# Reshaping an antibody against a phosphotyrosine phosphatase domain

The starting design is a 226-residue antibody Fv that sits mainly against loops of its target, a phosphotyrosine protein phosphatase I domain-containing protein.

Target sequence: MTARILFVCTGNSVRSQMAEGLARALAAPGVEVASAGTHPAGVNPLALEAMRDRGIDISAQRSKRVEDLPGEFDYVITLCDDAAQNCPTLPARRARLHWSVVDPGSAAGDEHTRRQFFHQIRDDIERRLREWLGREGLLGNAR

Starting design: VH: QVQLVQSGAEVKKPGASVKVSCKAFGYTFTNYDIHWVRQAPGQGLEWVGWISPYRGKTNYAQKFQGRVTMTRDTSISTAYMELSRLRSDDTAVYYCARLSPSYGALDIWGQGTMVTVSS VL: DIQMTQSPSSVSASVGDRVTIACRASESIYNYVNWYQQRPGKAPQLLIYAASHLASGVPSRFSGSGSGTDFTLTINSLQPEDFATYYCQQDKSPLLTFGGGTKLEIK

Binder residues are marked VH (heavy chain) or VL (light chain), and numbering runs sequentially along each chain, following no antibody scheme.

The heavy chain meets a target loop, where VH Thr30 makes a backbone hydrogen bond with Gly71 and VH Tyr54 rests on Gly71 and Glu72. On the target's strands, Arg4 hydrogen-bonds with VH Asn31, and Glu32 with VH Tyr32.

The light chain covers an earlier stretch of loop. VL Asn31 and His53 hydrogen-bond to target Ser59, while VL Tyr49, Ala50 and His53 surround target Ala60. Target Arg62 lies against VL Tyr32 and forms a salt bridge with VL Asp91.

Each trial mutates the best design so far, called the parent. All structures and binding outcomes here are computed predictions, with no experimental measurements behind them.

## Trial 1: VH positions 52 and 101

For the variant with asparagine in place of VH Ser52 and phenylalanine in place of VH Pro101, the predicted strength of binding grows greatly.

The serine only grazes target Pro70, whereas the asparagine lies against it and hydrogen-bonds to the backbone of target Asp68. The proline makes little contact, but the phenylalanine ring spreads across target Arg4, Glu32, Val33, Ala34 and Phe73. VH Arg55 also gains a hydrogen bond to the backbone of target Leu69. Both larger side chains plausibly fill unused space, though their contributions cannot be separated here. This variant becomes the parent.

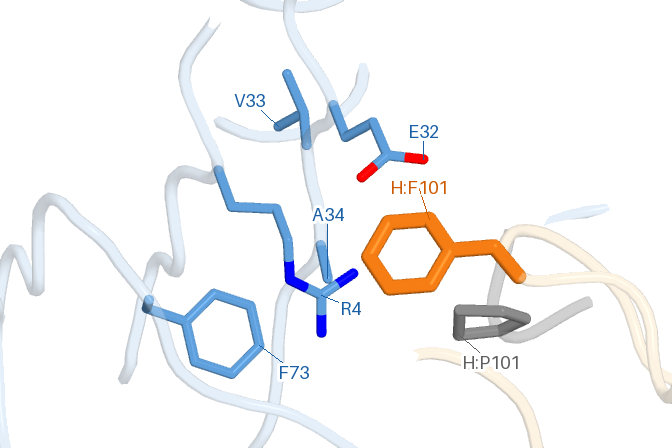
Phenylalanine (new, orange) in place of VH Pro101 (old, gray), with target Arg4, Glu32, Val33, Ala34 and Phe73 in blue. Dashes in these pictures mark polar contacts in a single prediction; the discussion ignores those that don't recur across predictions.

## Trial 2: VH position 54

With aspartate in place of VH Tyr54, predicted affinity is compromised.

The tyrosine covers target Pro70, Gly71 and Glu72 and hydrogen-bonds to the glutamate. Aspartate holds only Gly71, bonding to its backbone, and the salt bridge from VH Lys57 to target Asp68 disappears. A short acid probably covers this loop poorly and may be repelled by its negative charges. The parent stays.

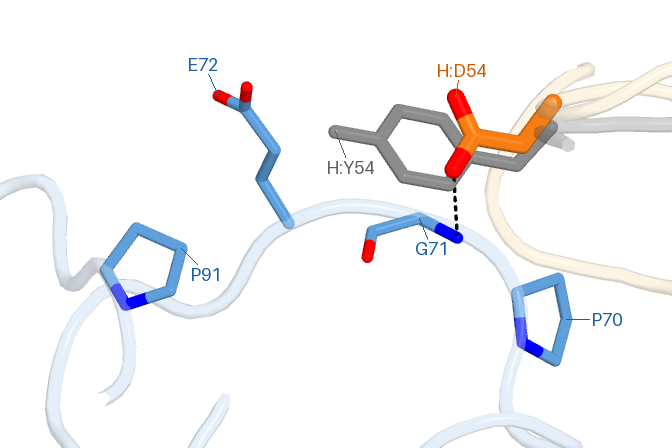
Aspartate in place of VH Tyr54, with target Pro70, Gly71 and Glu72.

## Trial 3: VH position 31

With glutamine in place of VH Asn31, the modelled antibody plausibly binds the target far worse.

Both amides rest against target Arg4, and the visible loss lies elsewhere, in the bond from VH Arg55 to the backbone of target Leu69. The extra methylene may shift how the heavy chain sits, but the contacts do not explain so large a drop. Asparagine is retained.

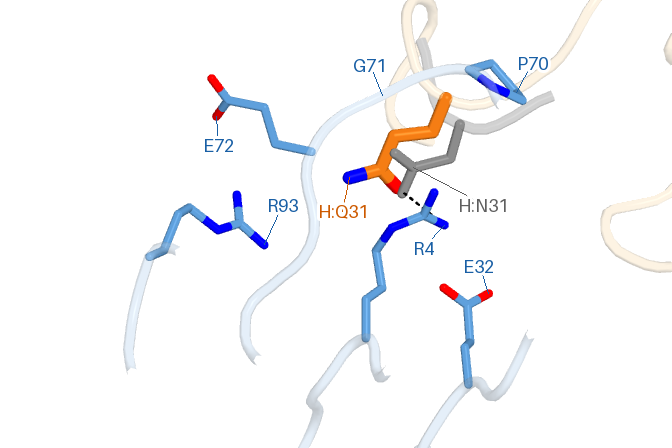
Glutamine in place of VH Asn31, with target residues including Arg4, Glu32 and Gly71.

## Trial 4: VH positions 102 and 103

Putting glycine in place of VH Ser102 and tryptophan in place of VH Tyr103 seems to hurt predicted binding.

Glycine gives up the serine's hydrogen bond to target Arg24 and only skims the loop around target Gln61. Tryptophan sits more fully on target Ala60 than tyrosine does, but VH Arg55 again loses its bond to target Leu69. The lost bonds, or a more flexible CDR-H3 loop, may outweigh the added surface. Neither mutation is kept.

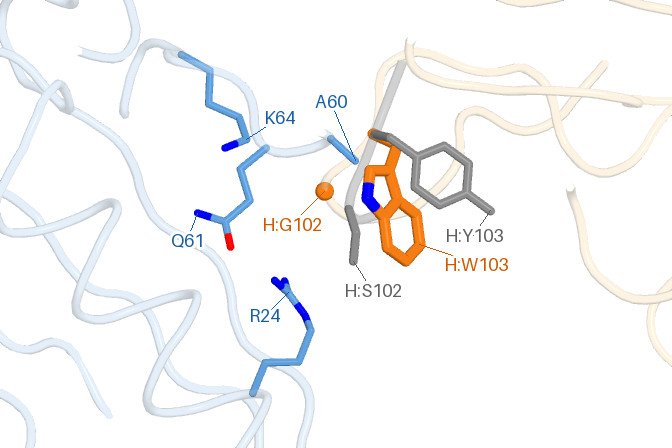
Glycine in place of VH Ser102 and tryptophan in place of VH Tyr103, with target Arg24, Ala60, Gln61 and Lys64.

## Trial 5: VH position 101 and VL position 31

If asparagine goes in place of VH Phe101 and valine in place of VL Asn31, the parent is expected to be roughly matched as a binder.

The ring's broad contact dwindles to a light touch on target Arg4, Glu32 and Pro70, and valine cannot keep the side-chain hydrogen bond to target Ser59. VL Tyr32 gains a bond to the backbone of target Gln61, which may compensate, though the contacts hardly explain such tolerance. The parent is unchanged.

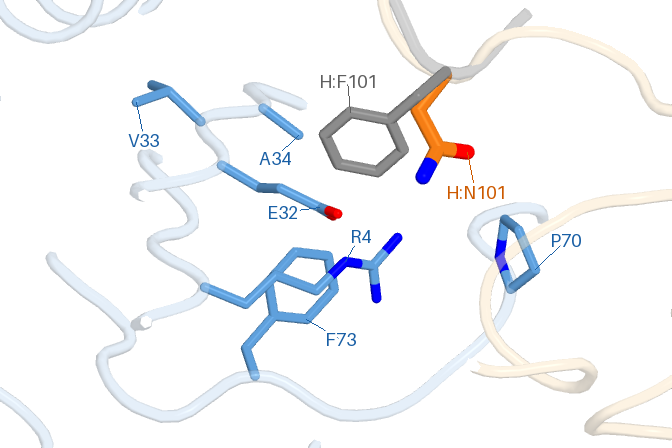
Asparagine in place of VH Phe101, with target Arg4, Glu32, Val33, Ala34, Pro70 and Phe73.

## Trial 6: VH positions 30 and 101

For the variant with tyrosine in place of VH Thr30 and glutamine in place of VH Phe101, computed binding strength persists at about the same level.

Tyrosine keeps the backbone bond to target Gly71, lies along Gly71 and Glu72, and hydrogen-bonds to the latter. Glutamine exchanges the ring's packing for a hydrogen bond to target Arg4, and VH Asn31 gains one to the backbone of target Glu72. These additions may offset the lost aromatic surface. The parent remains.

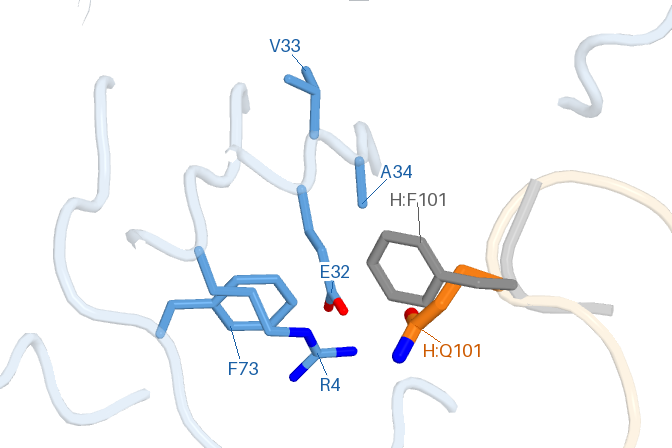
Glutamine in place of VH Phe101, with target Arg4, Glu32, Val33, Ala34 and Phe73.

## Trial 7: VH position 52

With valine in place of VH Asn52, predicted affinity is severely compromised.

The variant cannot be placed reliably on the target, so its contacts are unknown. The asparagine rests on target Pro70 and bonds to the backbone of target Asp68. Valine's branched, nonpolar side chain cannot make that bond, suggesting that polarity or shape matters here. Asparagine stays.

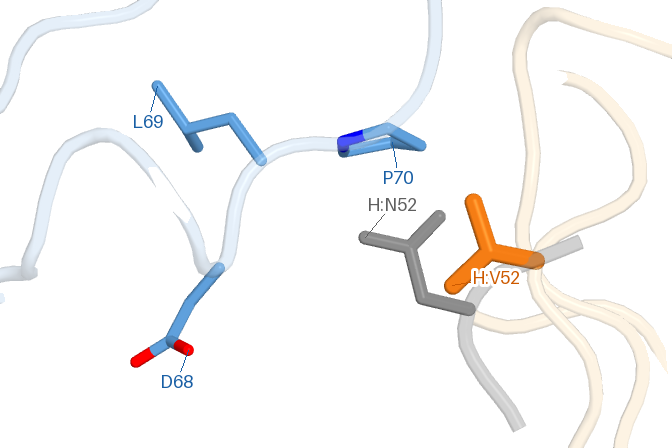
Valine in place of VH Asn52, with target Asp68, Leu69 and Pro70.

## Trial 8: VH position 104 and VL position 91

With methionine in place of VH Gly104 and arginine in place of VL Asp91, the antibody plausibly binds far worse, according to the prediction.

No trustworthy arrangement of the complex emerges. In the parent, the glycine brushes target Arg62 and the aspartate pairs with its charge. Reversing that charge probably brings repulsion, and methionine may crowd the same spot, but neither is tested alone. Both are dropped.

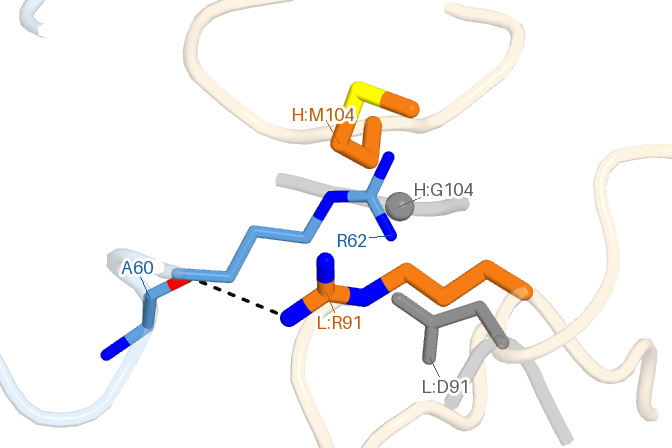
Arginine in place of VL Asp91 and methionine in place of VH Gly104, with target Ala60 and Arg62.

## Trial 9: VH position 55

Leucine in place of VH Arg55 seems to hurt predicted binding badly.

The arginine hydrogen-bonds to the backbone of target Glu67 and Leu69, a task suited to its long reach and donor-rich tip. Leucine offers neither, a likely cause, although the variant's position is too uncertain to show new contacts. The parent stands.

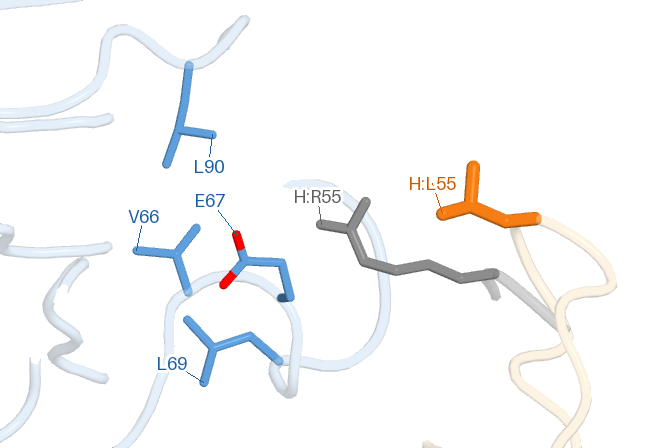
Leucine in place of VH Arg55, with target Val66, Glu67, Leu69 and Leu90.

## Trial 10: VH positions 33 and 52

If alanine goes in place of VH Asp33 and serine in place of VH Asn52, the parent is predicted to be much the better binder.

The variant has no dependable fit to inspect. The parent's aspartate scarcely reaches target Pro70, while its asparagine engages both Pro70 and target Asp68. Given trial 7, losing the asparagine is the likelier cause, though alanine may contribute. Neither mutation goes forward.

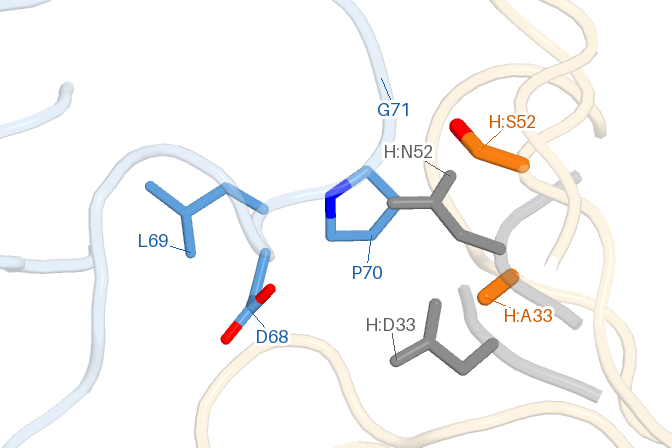
Serine in place of VH Asn52 and alanine in place of VH Asp33, with target Asp68 through Gly71.

## Trial 11: VH position 104

For the variant with glutamate in place of VH Gly104, predicted binding strength grows.

Glycine hardly meets target Arg62, but glutamate lies against it, and VL Asn31 gains a hydrogen bond to the same arginine. Added surface and a complementary charge probably help, although no salt bridge from the glutamate appears. The position can evidently take a long side chain, which casts more suspicion on the charge reversal in trial 8. This variant becomes the parent.

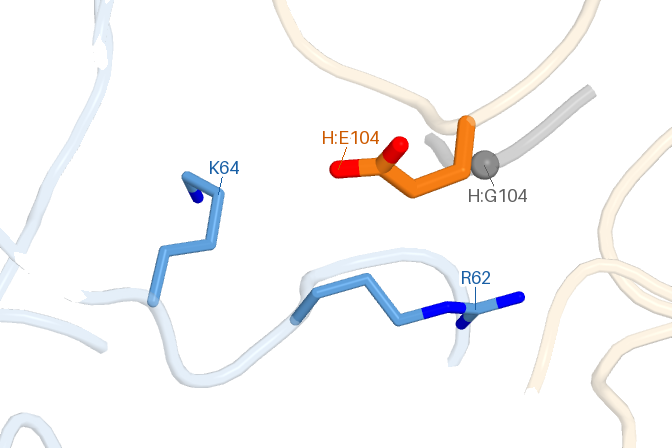
Glutamate in place of VH Gly104, with target Arg62 and Lys64.

## Trial 12: VH positions 31 and 52

With aspartate in place of VH Asn31 and serine in place of VH Asn52, computed affinity is heavily compromised.

Aspartate turns a hydrogen bond with target Arg4 into a salt bridge, VH Glu104 forms another with target Arg62, and VH Phe101 reaches target Pro70. However, CDR-H2 loosens. Serine makes only slight contact with Pro70, VH Tyr54 slips off it, VH Arg55 loses its bond to target Glu67, and VH Lys57 parts from target Asp68. New salt bridges apparently cannot repay those losses. The parent is kept.

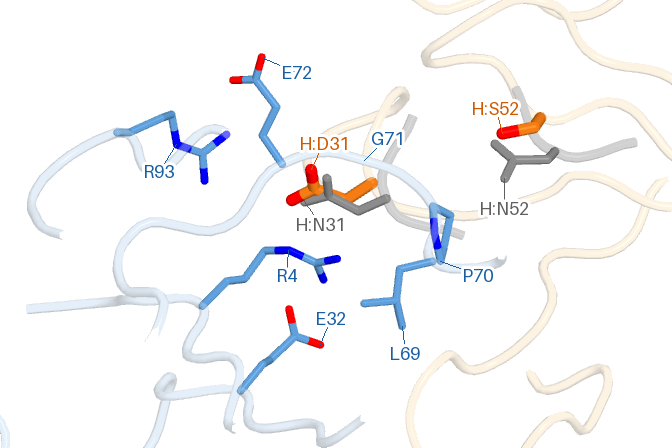
Aspartate in place of VH Asn31 and serine in place of VH Asn52, with target residues including Arg4, Leu69 and Pro70.

## Trial 13: VH positions 30 and 31

With alanine in place of VH Thr30 and tryptophan in place of VH Asn31, the modelled antibody plausibly binds much more weakly.

The backbone bond from position 30 to target Gly71 disappears. Tryptophan leans on target Arg4 and Gly71 and still bonds to Arg4 through its backbone, but lacks asparagine's side-chain bond. Since alanine has the same backbone groups as threonine, a shift of the loop seems likely, and either mutation could cause it. Both are discarded.

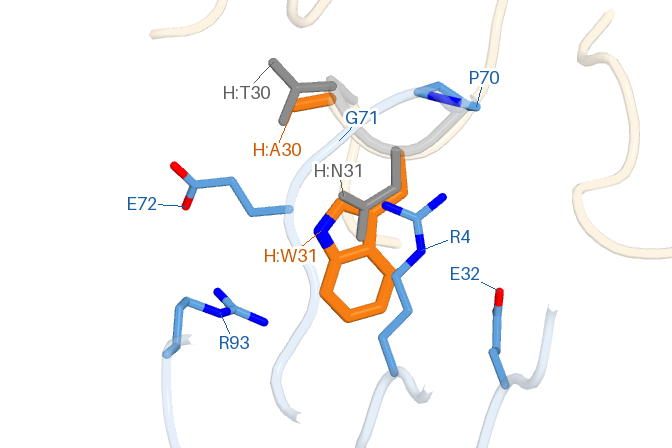
Tryptophan in place of VH Asn31 and alanine in place of VH Thr30, with target residues including Arg4, Pro70 and Gly71.

## Trial 14: VH positions 31 and 57

Putting leucine in place of VH Asn31 and tyrosine in place of VH Lys57 seems to do great harm to predicted binding.

The modelled complex is too uncertain to read. Leucine's side chain cannot hydrogen-bond to target Arg4 as asparagine's does, and tyrosine cannot replace the salt bridge to target Asp68. Either loss could be responsible. The parent stays.

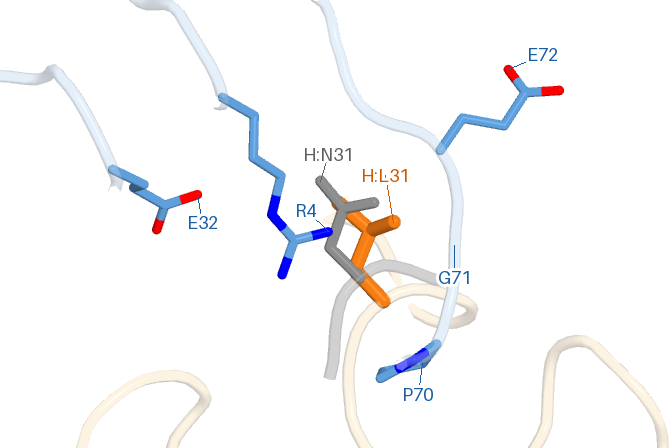
Leucine in place of VH Asn31, with target Arg4, Glu32, Pro70, Gly71 and Glu72.

## Trial 15: VH positions 32 and 33

If histidine goes in place of VH Tyr32 and lysine in place of VH Asp33, the parent is predicted to be outperformed as a binder.

The contacts do not explain this. The tyrosine's hydrogen bond to target Glu32 goes, as do those from VH Arg55 to target Glu67 and from VL Asn31 to target Arg62. Both new residues merely brush target Pro70, as the aspartate does. Lysine also approaches target Asp68, so a better charge match is one possibility. Both mutations enter the parent.

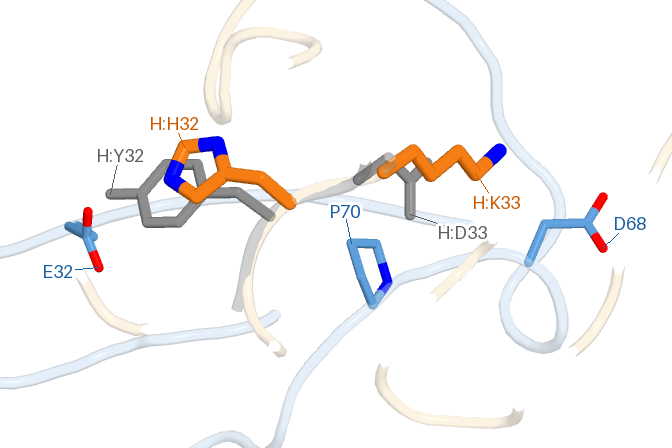
Histidine in place of VH Tyr32 and lysine in place of VH Asp33, with target Glu32, Asp68 and Pro70.

## Trial 16: VH position 105

For the variant with leucine in place of VH Ala105, the expected strength of binding grows.

Neither residue touches the target consistently, but other contacts change. VH Lys33 gains a hydrogen bond to the backbone of target Asp68, VH Tyr103 settles against target Arg24, and VH Glu104 moves from target Arg62 to Lys64. Leucine may act indirectly by reshaping CDR-H3. It is carried forward.

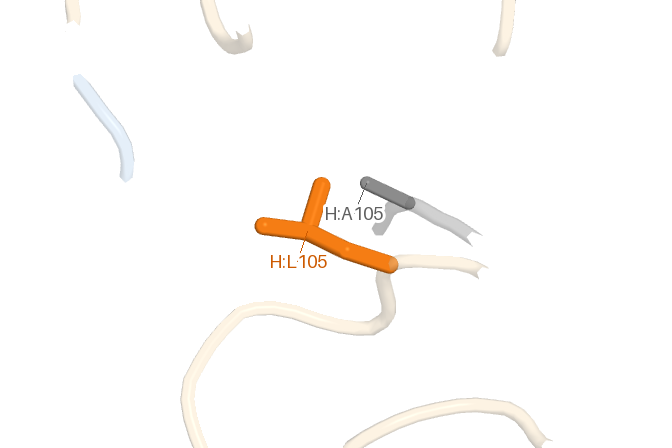
Leucine in place of VH Ala105, with no target residue near enough to be drawn.

## The resulting design

The variant from trial 16 is the best overall, with a confidently modelled interface and far better predicted binding than the start. It carries VH His32, Lys33, Asn52, Phe101, Glu104 and Leu105, with VL unchanged.

Final design: VH: QVQLVQSGAEVKKPGASVKVSCKAFGYTFTNHKIHWVRQAPGQGLEWVGWINPYRGKTNYAQKFQGRVTMTRDTSISTAYMELSRLRSDDTAVYYCARLSFSYELLDIWGQGTMVTVSS VL: DIQMTQSPSSVSASVGDRVTIACRASESIYNYVNWYQQRPGKAPQLLIYAASHLASGVPSRFSGSGSGTDFTLTINSLQPEDFATYYCQQDKSPLLTFGGGTKLEIK

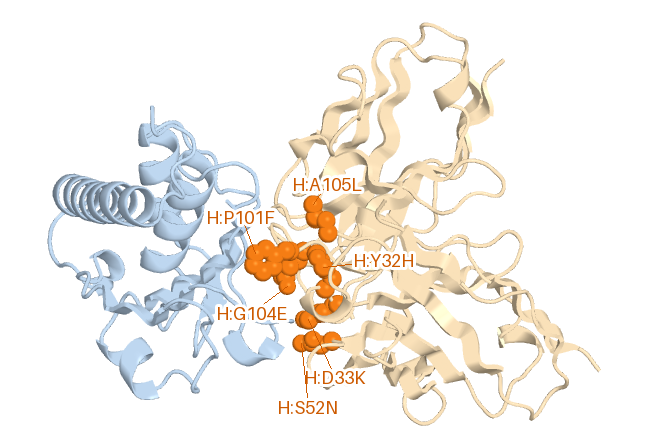
The whole final complex, with the target pale blue, the binder pale orange and side chains that differ from the start as orange spheres.

## What this target wants from a binder

The predictions favor a close hold on the target loop from Asp68 to Glu72. That means a small amide at VH 52, an aromatic ring at VH 54, arginine at VH 55 and a backbone bond from VH 30. Lysines at VH 33 and 57 appear to suit target Asp68, though neither is tested alone. Beside target Arg4, asparagine is favored at VH 31, where every variant replacing it fares far worse.

In CDR-H3, the predictions favor glutamate at VH 104, near target Arg62 and Lys64, and leucine at VH 105. Phenylalanine at VH 101 covers the target's strands, but amides do about as well when accompanied by other mutations. VL Tyr32, Tyr49 and Ala50 supply packing around target Ala60 and Arg62, flanked by hydrogen bonds from VL Asn31 and His53.

The predictions argue against aliphatic replacements at VH 52 and 55, a short acid at VH 54, a longer side chain at VH 31, glycine and tryptophan together at VH 102 and 103, and probably a positive charge at VL 91. They also disfavor adding salt bridges at the expense of CDR-H2's hold on the acidic loop.